The target was uncharacterized protein MJ0572 from Methanocaldococcus jannaschii.

Target sequence: MDENIKKAEYYYKKGVEVGNKGDVEKALEYFNKAIELNPFYRDAWFNKALALRILGRYEEARECFFRGLAVEKHLTHKKYNSDDEK

Starting nanobody, numbered sequentially along the chain: EVQLVESGGGLVQPGGSLTLSCAASGFTISNNLMAWYRQAPGKKRELVAGILDPELIYYADSVKGRFTISRDNAKNSVYLQMNSLRAEDTAVYYCAAYLLSGSFSTRPDEYWGQGTLVTVSS

All structures were computer models, and effects on binding were predicted from them rather than measured.

## Mutant 1: positions 31, 104 and 111

The starting nanobody, the first baseline, received Asn31 to Trp, Phe104 to Trp and Tyr111 to Leu. In CDR3, Phe104 had filled a pocket between helices, lined by target Val16, Gly19, Asn20, Phe31, Asn47, Leu50, Ala51 and Ile54. Binder Asn31 had only grazed target Arg53, and Tyr111 had no stable contact.

Predicted affinity fell. No reliable binding arrangement emerged, so crowding of the pocket by the larger indole was only one possible cause.

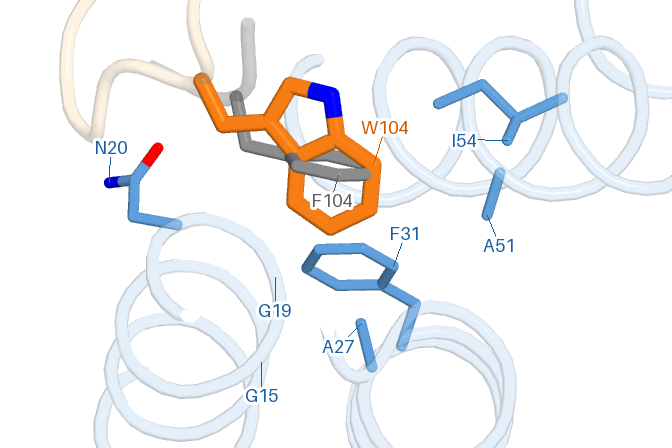
Phe104 to Trp is shown near target Gly19, Phe31 and Ala51, with the old side chain gray, the new one orange and target residues blue. The close-ups each come from a single predicted structure, whose polar contacts are dashed; some don't hold up in repeat predictions, and the text doesn't count them.

## Mutant 2: position 106

Thr106 to Gln altered a CDR3 residue that lay against target Val16 and formed a backbone hydrogen bond with target Tyr12. Predicted affinity was essentially unchanged, and the baseline stayed. Glutamine kept both contacts and also reached target Lys13, which apparently added little.

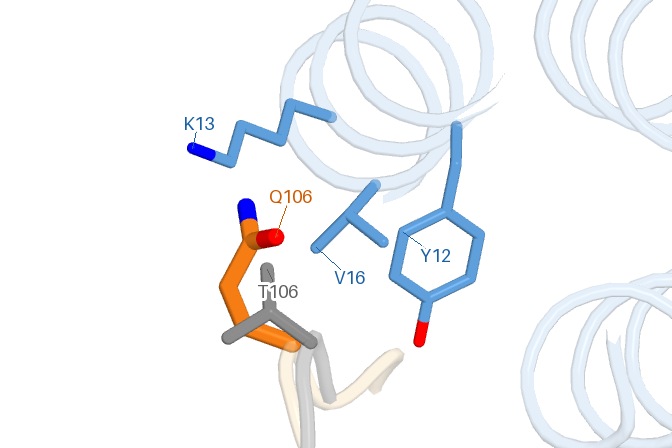
Thr106 to Gln is shown with target Tyr12, Lys13 and Val16.

## Mutant 3: position 108

Pro108 to Ile replaced a CDR3 proline that rested on target Asp43. Predicted affinity rose sharply, and this mutant became the baseline.

Isoleucine kept that contact, reached target Phe46 and formed backbone hydrogen bonds with target Arg42 and Asp43. Binder Leu100 also gained contact with target Leu50. Proline lacks an amide hydrogen and restricts the main chain, so its replacement probably freed the loop to hydrogen-bond while supplying a hydrophobic partner for the aromatic ring.

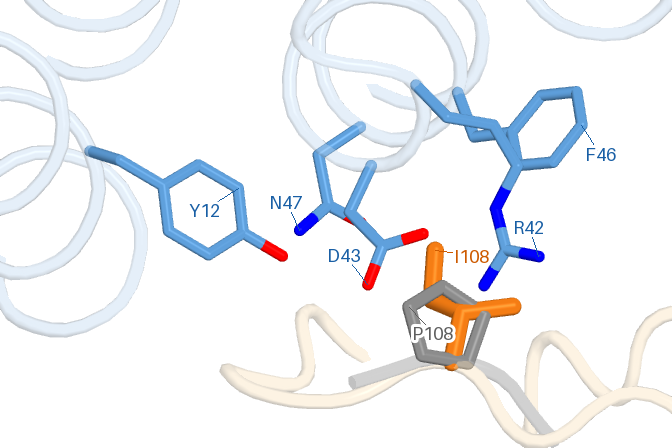
Pro108 to Ile is shown with target Arg42, Asp43 and Phe46.

## Mutant 4: position 33

In CDR1, Leu33 to Phe enlarged a side chain touching target Phe46, Phe65 and Leu69. Predicted affinity held steady, and leucine was retained. The ring exchanged target Leu69 for Leu50, while binder Tyr37 lost its hydrogen bond to the target Leu69 backbone, suggesting that gains and losses balanced.

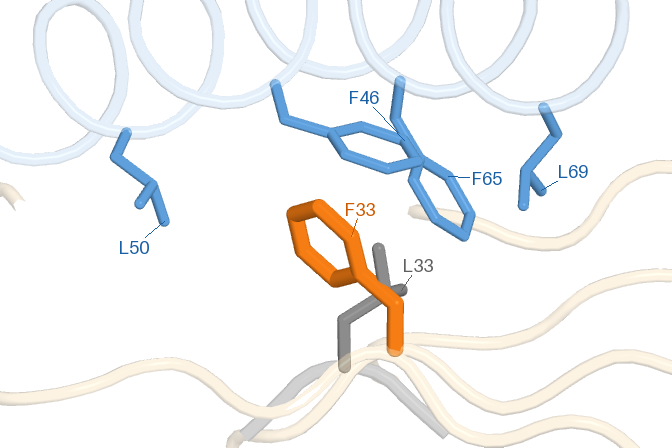
Leu33 to Phe is shown among target Phe46, Leu50, Phe65 and Leu69.

## Mutant 5: position 106

Thr106 to Ser removed a methyl group from the binder residue contacting target Tyr12 and Val16. With no appreciable change in predicted affinity, the baseline stood. Serine preserved the backbone bond to Tyr12 but lost the Val16 contact, which therefore seemed dispensable.

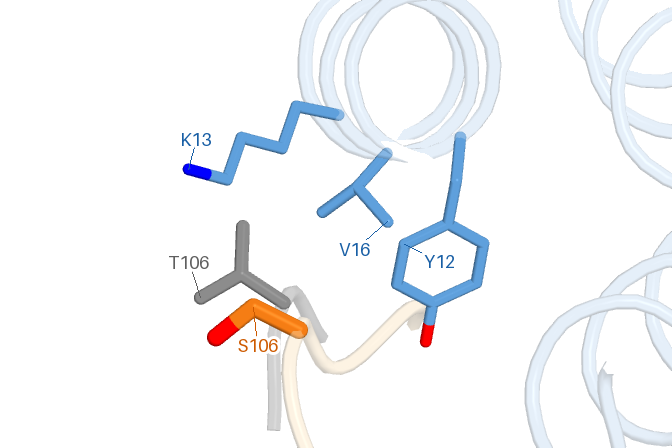
Thr106 to Ser is shown beside target Tyr12, Lys13 and Val16.

## Mutant 6: positions 33, 103 and 108

This mutant combined Leu33 to Ile, Ser103 to His and Ile108 to Lys. Leu33 had touched target Phe46, Phe65 and Leu69, Ser103 had skimmed target Asn20 and Leu50, and Ile108 had engaged target Arg42, Asp43 and Phe46. Predicted affinity decreased.

Lysine kept the isoleucine's contacts and added hydrogen bonds to target Tyr12 and Asn47, while histidine remained peripheral. However, Ile33 lost target Leu69, and binder Leu52, Leu56 and Leu100 each lost a contact. Looser packing may have been responsible, though no single mutation could be blamed.

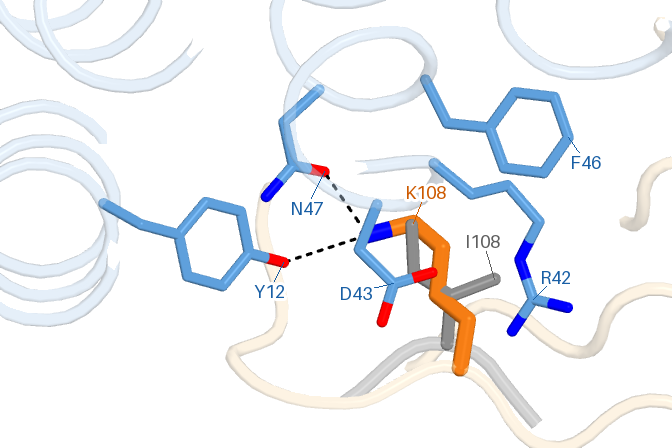
Ile108 to Lys is shown with target Tyr12, Asp43, Phe46 and Asn47.

## Mutant 7: positions 33 and 52

Leu33 to Met, facing target Phe46, Phe65 and Leu69, was paired with Leu52 to Gln in CDR2, facing target Arg53 and Phe65. Predicted affinity stayed level, and neither was adopted. Met33 lost target Leu69 and Gln52 lost target Arg53; the contacts did not explain why this was tolerated.

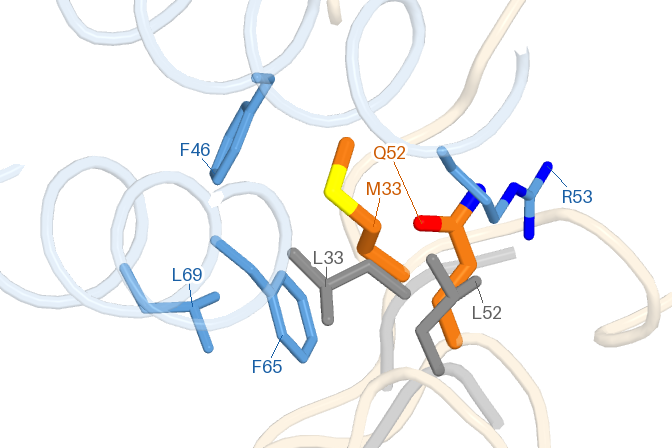
Leu33 to Met and Leu52 to Gln are shown with target Phe46, Arg53, Phe65 and Leu69.

## Mutant 8: positions 52, 103 and 106

Leu52 to Phe, Ser103 to Gly and Thr106 to Arg were introduced together. Leu52 had contacted target Arg53 and Phe65, Ser103 had brushed target Asn20 and Leu50, and Thr106 had engaged target Tyr12 and Val16. Predicted affinity increased, and all three entered the baseline.

Phe52 additionally covered target Leu50, and binder Leu100 gained target Phe46. Arg106 reached target Lys13 despite their like charges, while Gly103 stayed marginal. Fuller coverage of the hydrophobic surface was a plausible cause, but the three contributions were not separated.

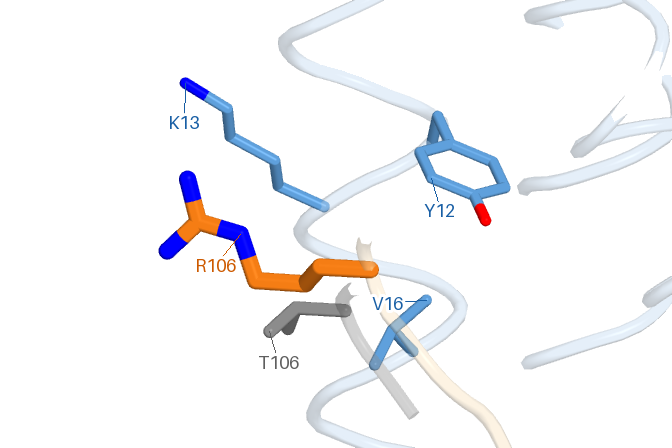
Thr106 to Arg is shown with target Tyr12, Lys13 and Val16.

## Mutant 9: positions 56 and 104

Leu56 to Trp changed a CDR2 residue lying on target Arg62 and Phe65, and Phe104 to Ile changed the occupant of the target pocket. Predicted affinity fell.

The nanobody shifted, and although Trp56 added target Phe66 and Leu69, Ile104 touched only target Val16, Phe31 and Ala51 and lost the backbone bond to target Asn20. The shorter, branched side chain probably underfilled the pocket.

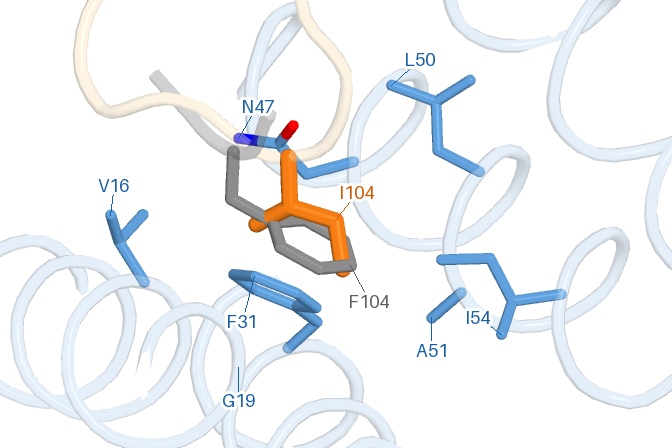
Phe104 to Ile is shown among target Val16, Phe31, Ala51 and Ile54.

## Mutant 10: position 100

Leu100 to Phe altered a CDR3 residue seated on target Phe46, Leu50 and Phe65. A decrease in predicted affinity followed. The ring touched the same three residues, but binder Phe52 lost target Leu50, suggesting that the two rings competed for limited space.

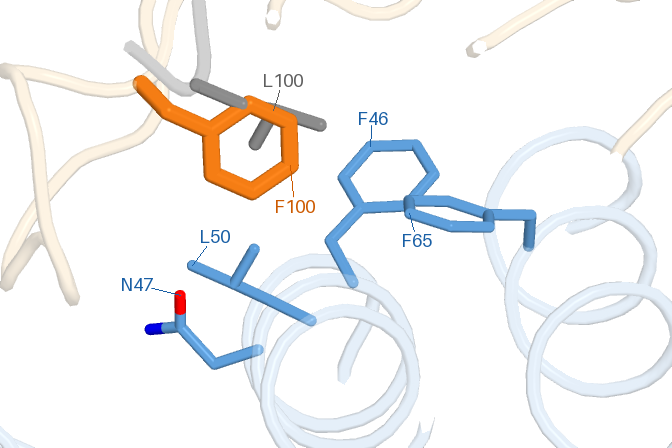
Leu100 to Phe is shown against target Phe46, Leu50 and Phe65.

## Mutant 11: position 105

Ser105 to Asn replaced a CDR3 residue that hydrogen-bonded to target Tyr12 and Asn47. Predicted affinity was about the same, and serine was kept. Both bonds survived, probably because they used the binder backbone and did not require a particular side chain.

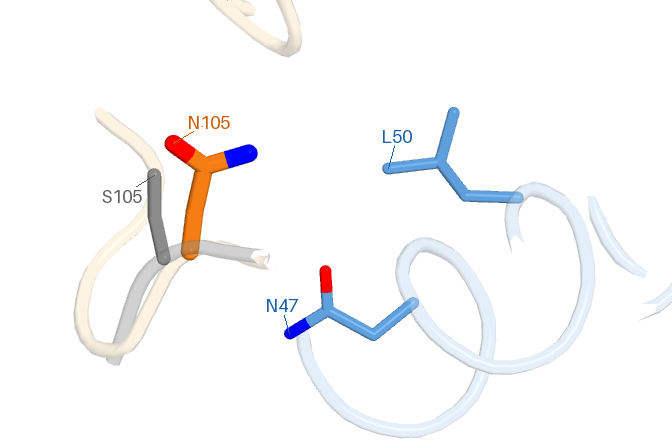
Ser105 to Asn is shown near target Asn47 and Leu50.

## Mutant 12: positions 52, 104 and 108

Phe52 to Leu accompanied Phe104 to Leu and Ile108 to Lys. Phe52 had covered target Leu50, Arg53 and Phe65, Phe104 had filled the pocket, and Ile108 had engaged target Arg42, Asp43 and Phe46. Predicted affinity fell steeply.

In the repositioned complex, Leu52 retained only target Phe65, and Leu104 lost much of the pocket lining. Lys108 bonded to target Asn47 but lacked both earlier backbone bonds. Disturbing three parts of the interface at once likely explained the size of the fall.

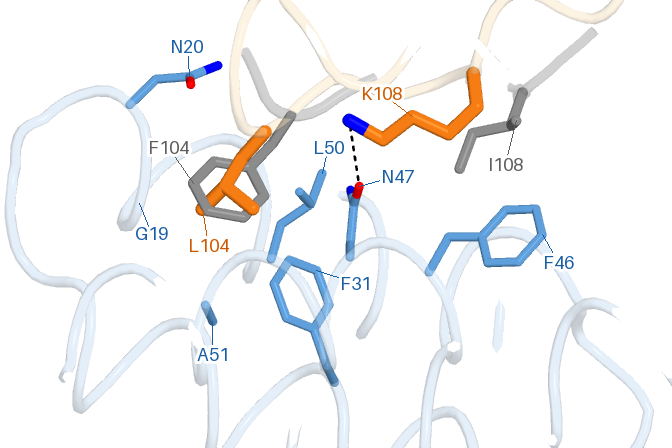
Phe104 to Leu and Ile108 to Lys are shown with target Gly19, Phe31, Phe46 and Asn47.

## Mutant 13: positions 106 and 108

Arg106 to Gly was combined with Ile108 to Lys. The arginine had contacted target Tyr12, Lys13 and Val16, and the isoleucine target Arg42, Asp43 and Phe46. Predicted affinity hardly moved, leaving the baseline in place.

Gly106 made no lasting contact. Lys108 still lay against target Asp43 and Phe46, kept the backbone bond to Arg42 and added a bond to Asn47. Its long aliphatic stem may have substituted for isoleucine here.

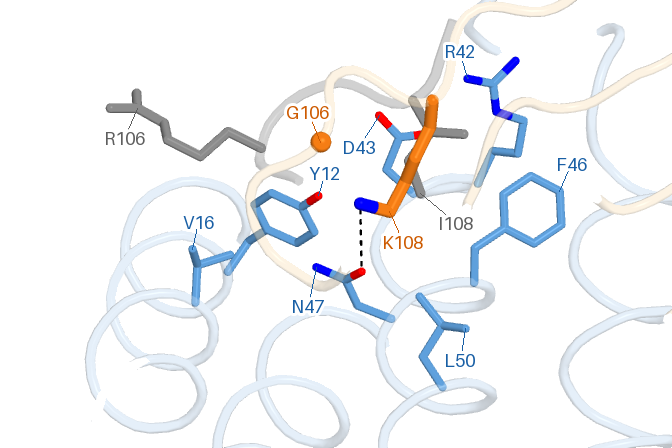
Arg106 to Gly and Ile108 to Lys are shown with target Tyr12, Val16, Arg42, Phe46 and Asn47.

## Mutant 14: position 56

Leu56 to Tyr placed a ring where the binder met target Arg62 and Phe65. Predicted affinity remained similar, and the mutation was not carried forward. Tyrosine extended to target Arg53 and Tyr58, but extra contact on this partly polar surface apparently offered little.

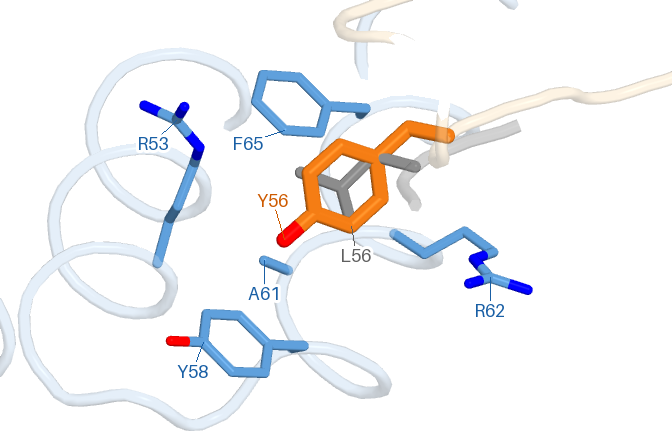
Leu56 to Tyr is shown with target Arg53, Tyr58, Arg62 and Phe65.

## Mutant 15: position 50

Gly50 to Met added a side chain at a CDR2 position that had only grazed target Leu69. Predicted affinity decreased. Methionine lay against target Arg62, Phe65 and Leu69, so the contacts alone did not explain the result. Its bulk may have strained a close fit that glycine allowed.

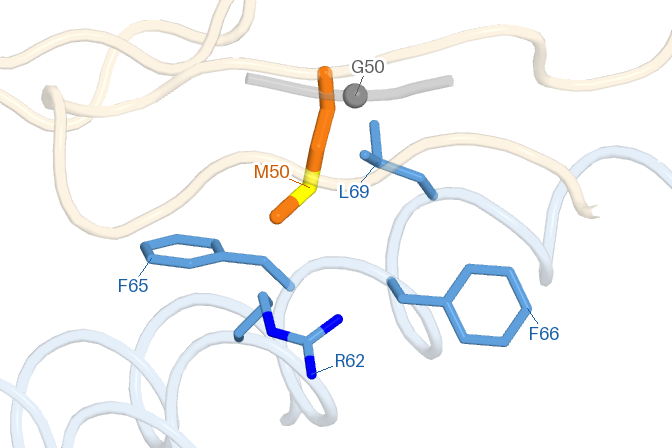
Gly50 to Met is shown with target Arg62, Phe65, Phe66 and Leu69.

## Mutant 16: positions 56, 104 and 109

The mutations were Leu56 to Tyr, Phe104 to Trp and Asp109 to Glu. Leu56 had touched target Arg62 and Phe65, Phe104 had occupied the pocket, and Asp109 had no regular target partner. Predicted affinity probably fell.

Trp104 reached target Ala27 but lost target Gly19, Asn20, Asn47 and Leu50, and binder Ser105 lost its bond to target Tyr12. Because Tyr56 alone had been neutral and Glu109 stayed out of contact, a poorly fitting indole was the likeliest explanation.

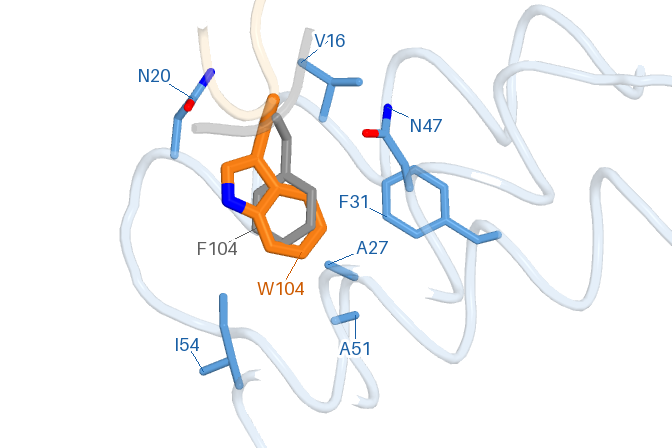
Phe104 to Trp is shown among target Val16, Ala27, Phe31, Ala51 and Ile54.

## Mutant 17: positions 52 and 57

Phe52 to Tyr and Ile57 to Glu both lay in CDR2, where Phe52 covered target Leu50, Arg53 and Phe65 and the Ile57 backbone bonded to target Arg62. Predicted affinity was little changed, and the baseline remained. All these contacts persisted, presumably because the aromatic ring and the main chain were preserved.

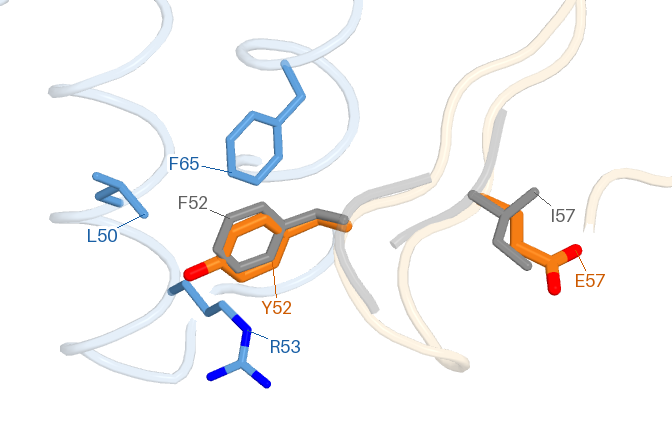
Phe52 to Tyr and Ile57 to Glu are shown with target Leu50, Arg53 and Phe65.

## Mutant 18: positions 105 and 110

Ser105 to Pro was paired with Glu110 to Asp. The serine backbone had bonded to target Tyr12 and Asn47, and the glutamate had formed a salt bridge with target Arg42. Predicted affinity rose slightly, making this the baseline.

Those interactions all remained, while binder Phe104 gained target Val24 and Arg106 lost target Val16. Proline may have stiffened the loop beside the pocket, although its effect was not separated from that of the shorter acid.

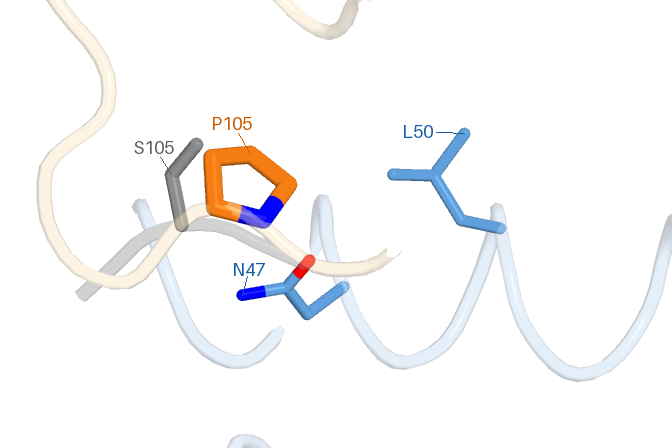
Ser105 to Pro is shown near target Asn47 and Leu50.

## Mutant 19: position 55

Glu55 to Arg reversed the charge of a CDR2 residue with no consistent target contact. Predicted affinity showed no clear change, and glutamate was retained. Arginine lay against target Tyr58 and hydrogen-bonded to it, a gain perhaps offset by the cost of ordering a flexible side chain.

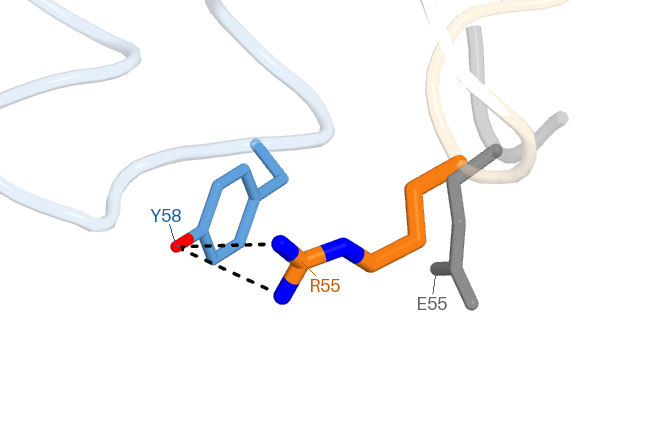
Glu55 to Arg is shown beside target Tyr58.

## Final design and predicted preferences

Mutant 18 was the best design, with a large increase in predicted affinity over the start and a confidently modelled interface. It carried Leu52 to Phe, Ser103 to Gly, Ser105 to Pro, Thr106 to Arg, Pro108 to Ile and Glu110 to Asp.

Final sequence: EVQLVESGGGLVQPGGSLTLSCAASGFTISNNLMAWYRQAPGKKRELVAGIFDPELIYYADSVKGRFTISRDNAKNSVYLQMNSLRAEDTAVYYCAAYLLSGGFPRRIDDYWGQGTLVTVSS

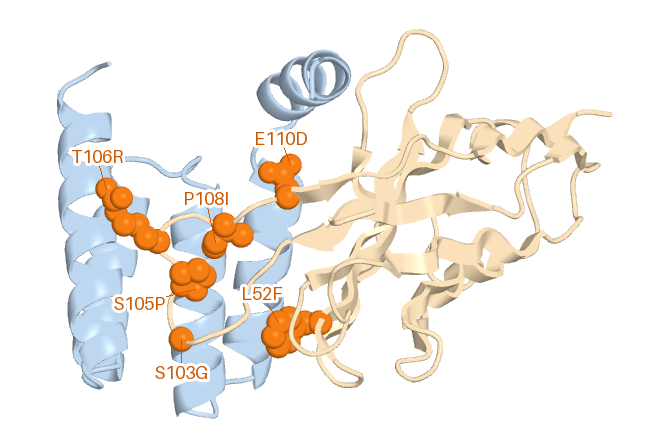
The final complex is shown with the target pale blue, the binder pale orange and side chains that differ from the start as orange spheres.

The predictions favored a CDR3 anchored by Phe104 in the pocket around target Phe31. The clearest single gain came at binder position 108, where isoleucine combined backbone bonds to target Arg42 and Asp43 with aliphatic contact on target Phe46. Positions 105 and 106 bonded through the backbone and accepted varied side chains, while either acid at 110 paired with target Arg42.

Over the hydrophobic surface of target Phe46, Leu50, Phe65 and Leu69, the preferred binder presented Leu33, Tyr98, Leu100 and an aromatic residue at 52, with some latitude at 33. Added contacts from positions 55 and 56 brought no evident benefit. The predictions argued against proline at 108, methionine in place of Gly50 and phenylalanine in place of Leu100. They also disfavored Trp, Ile and Leu at 104, although each was tested only alongside other mutations.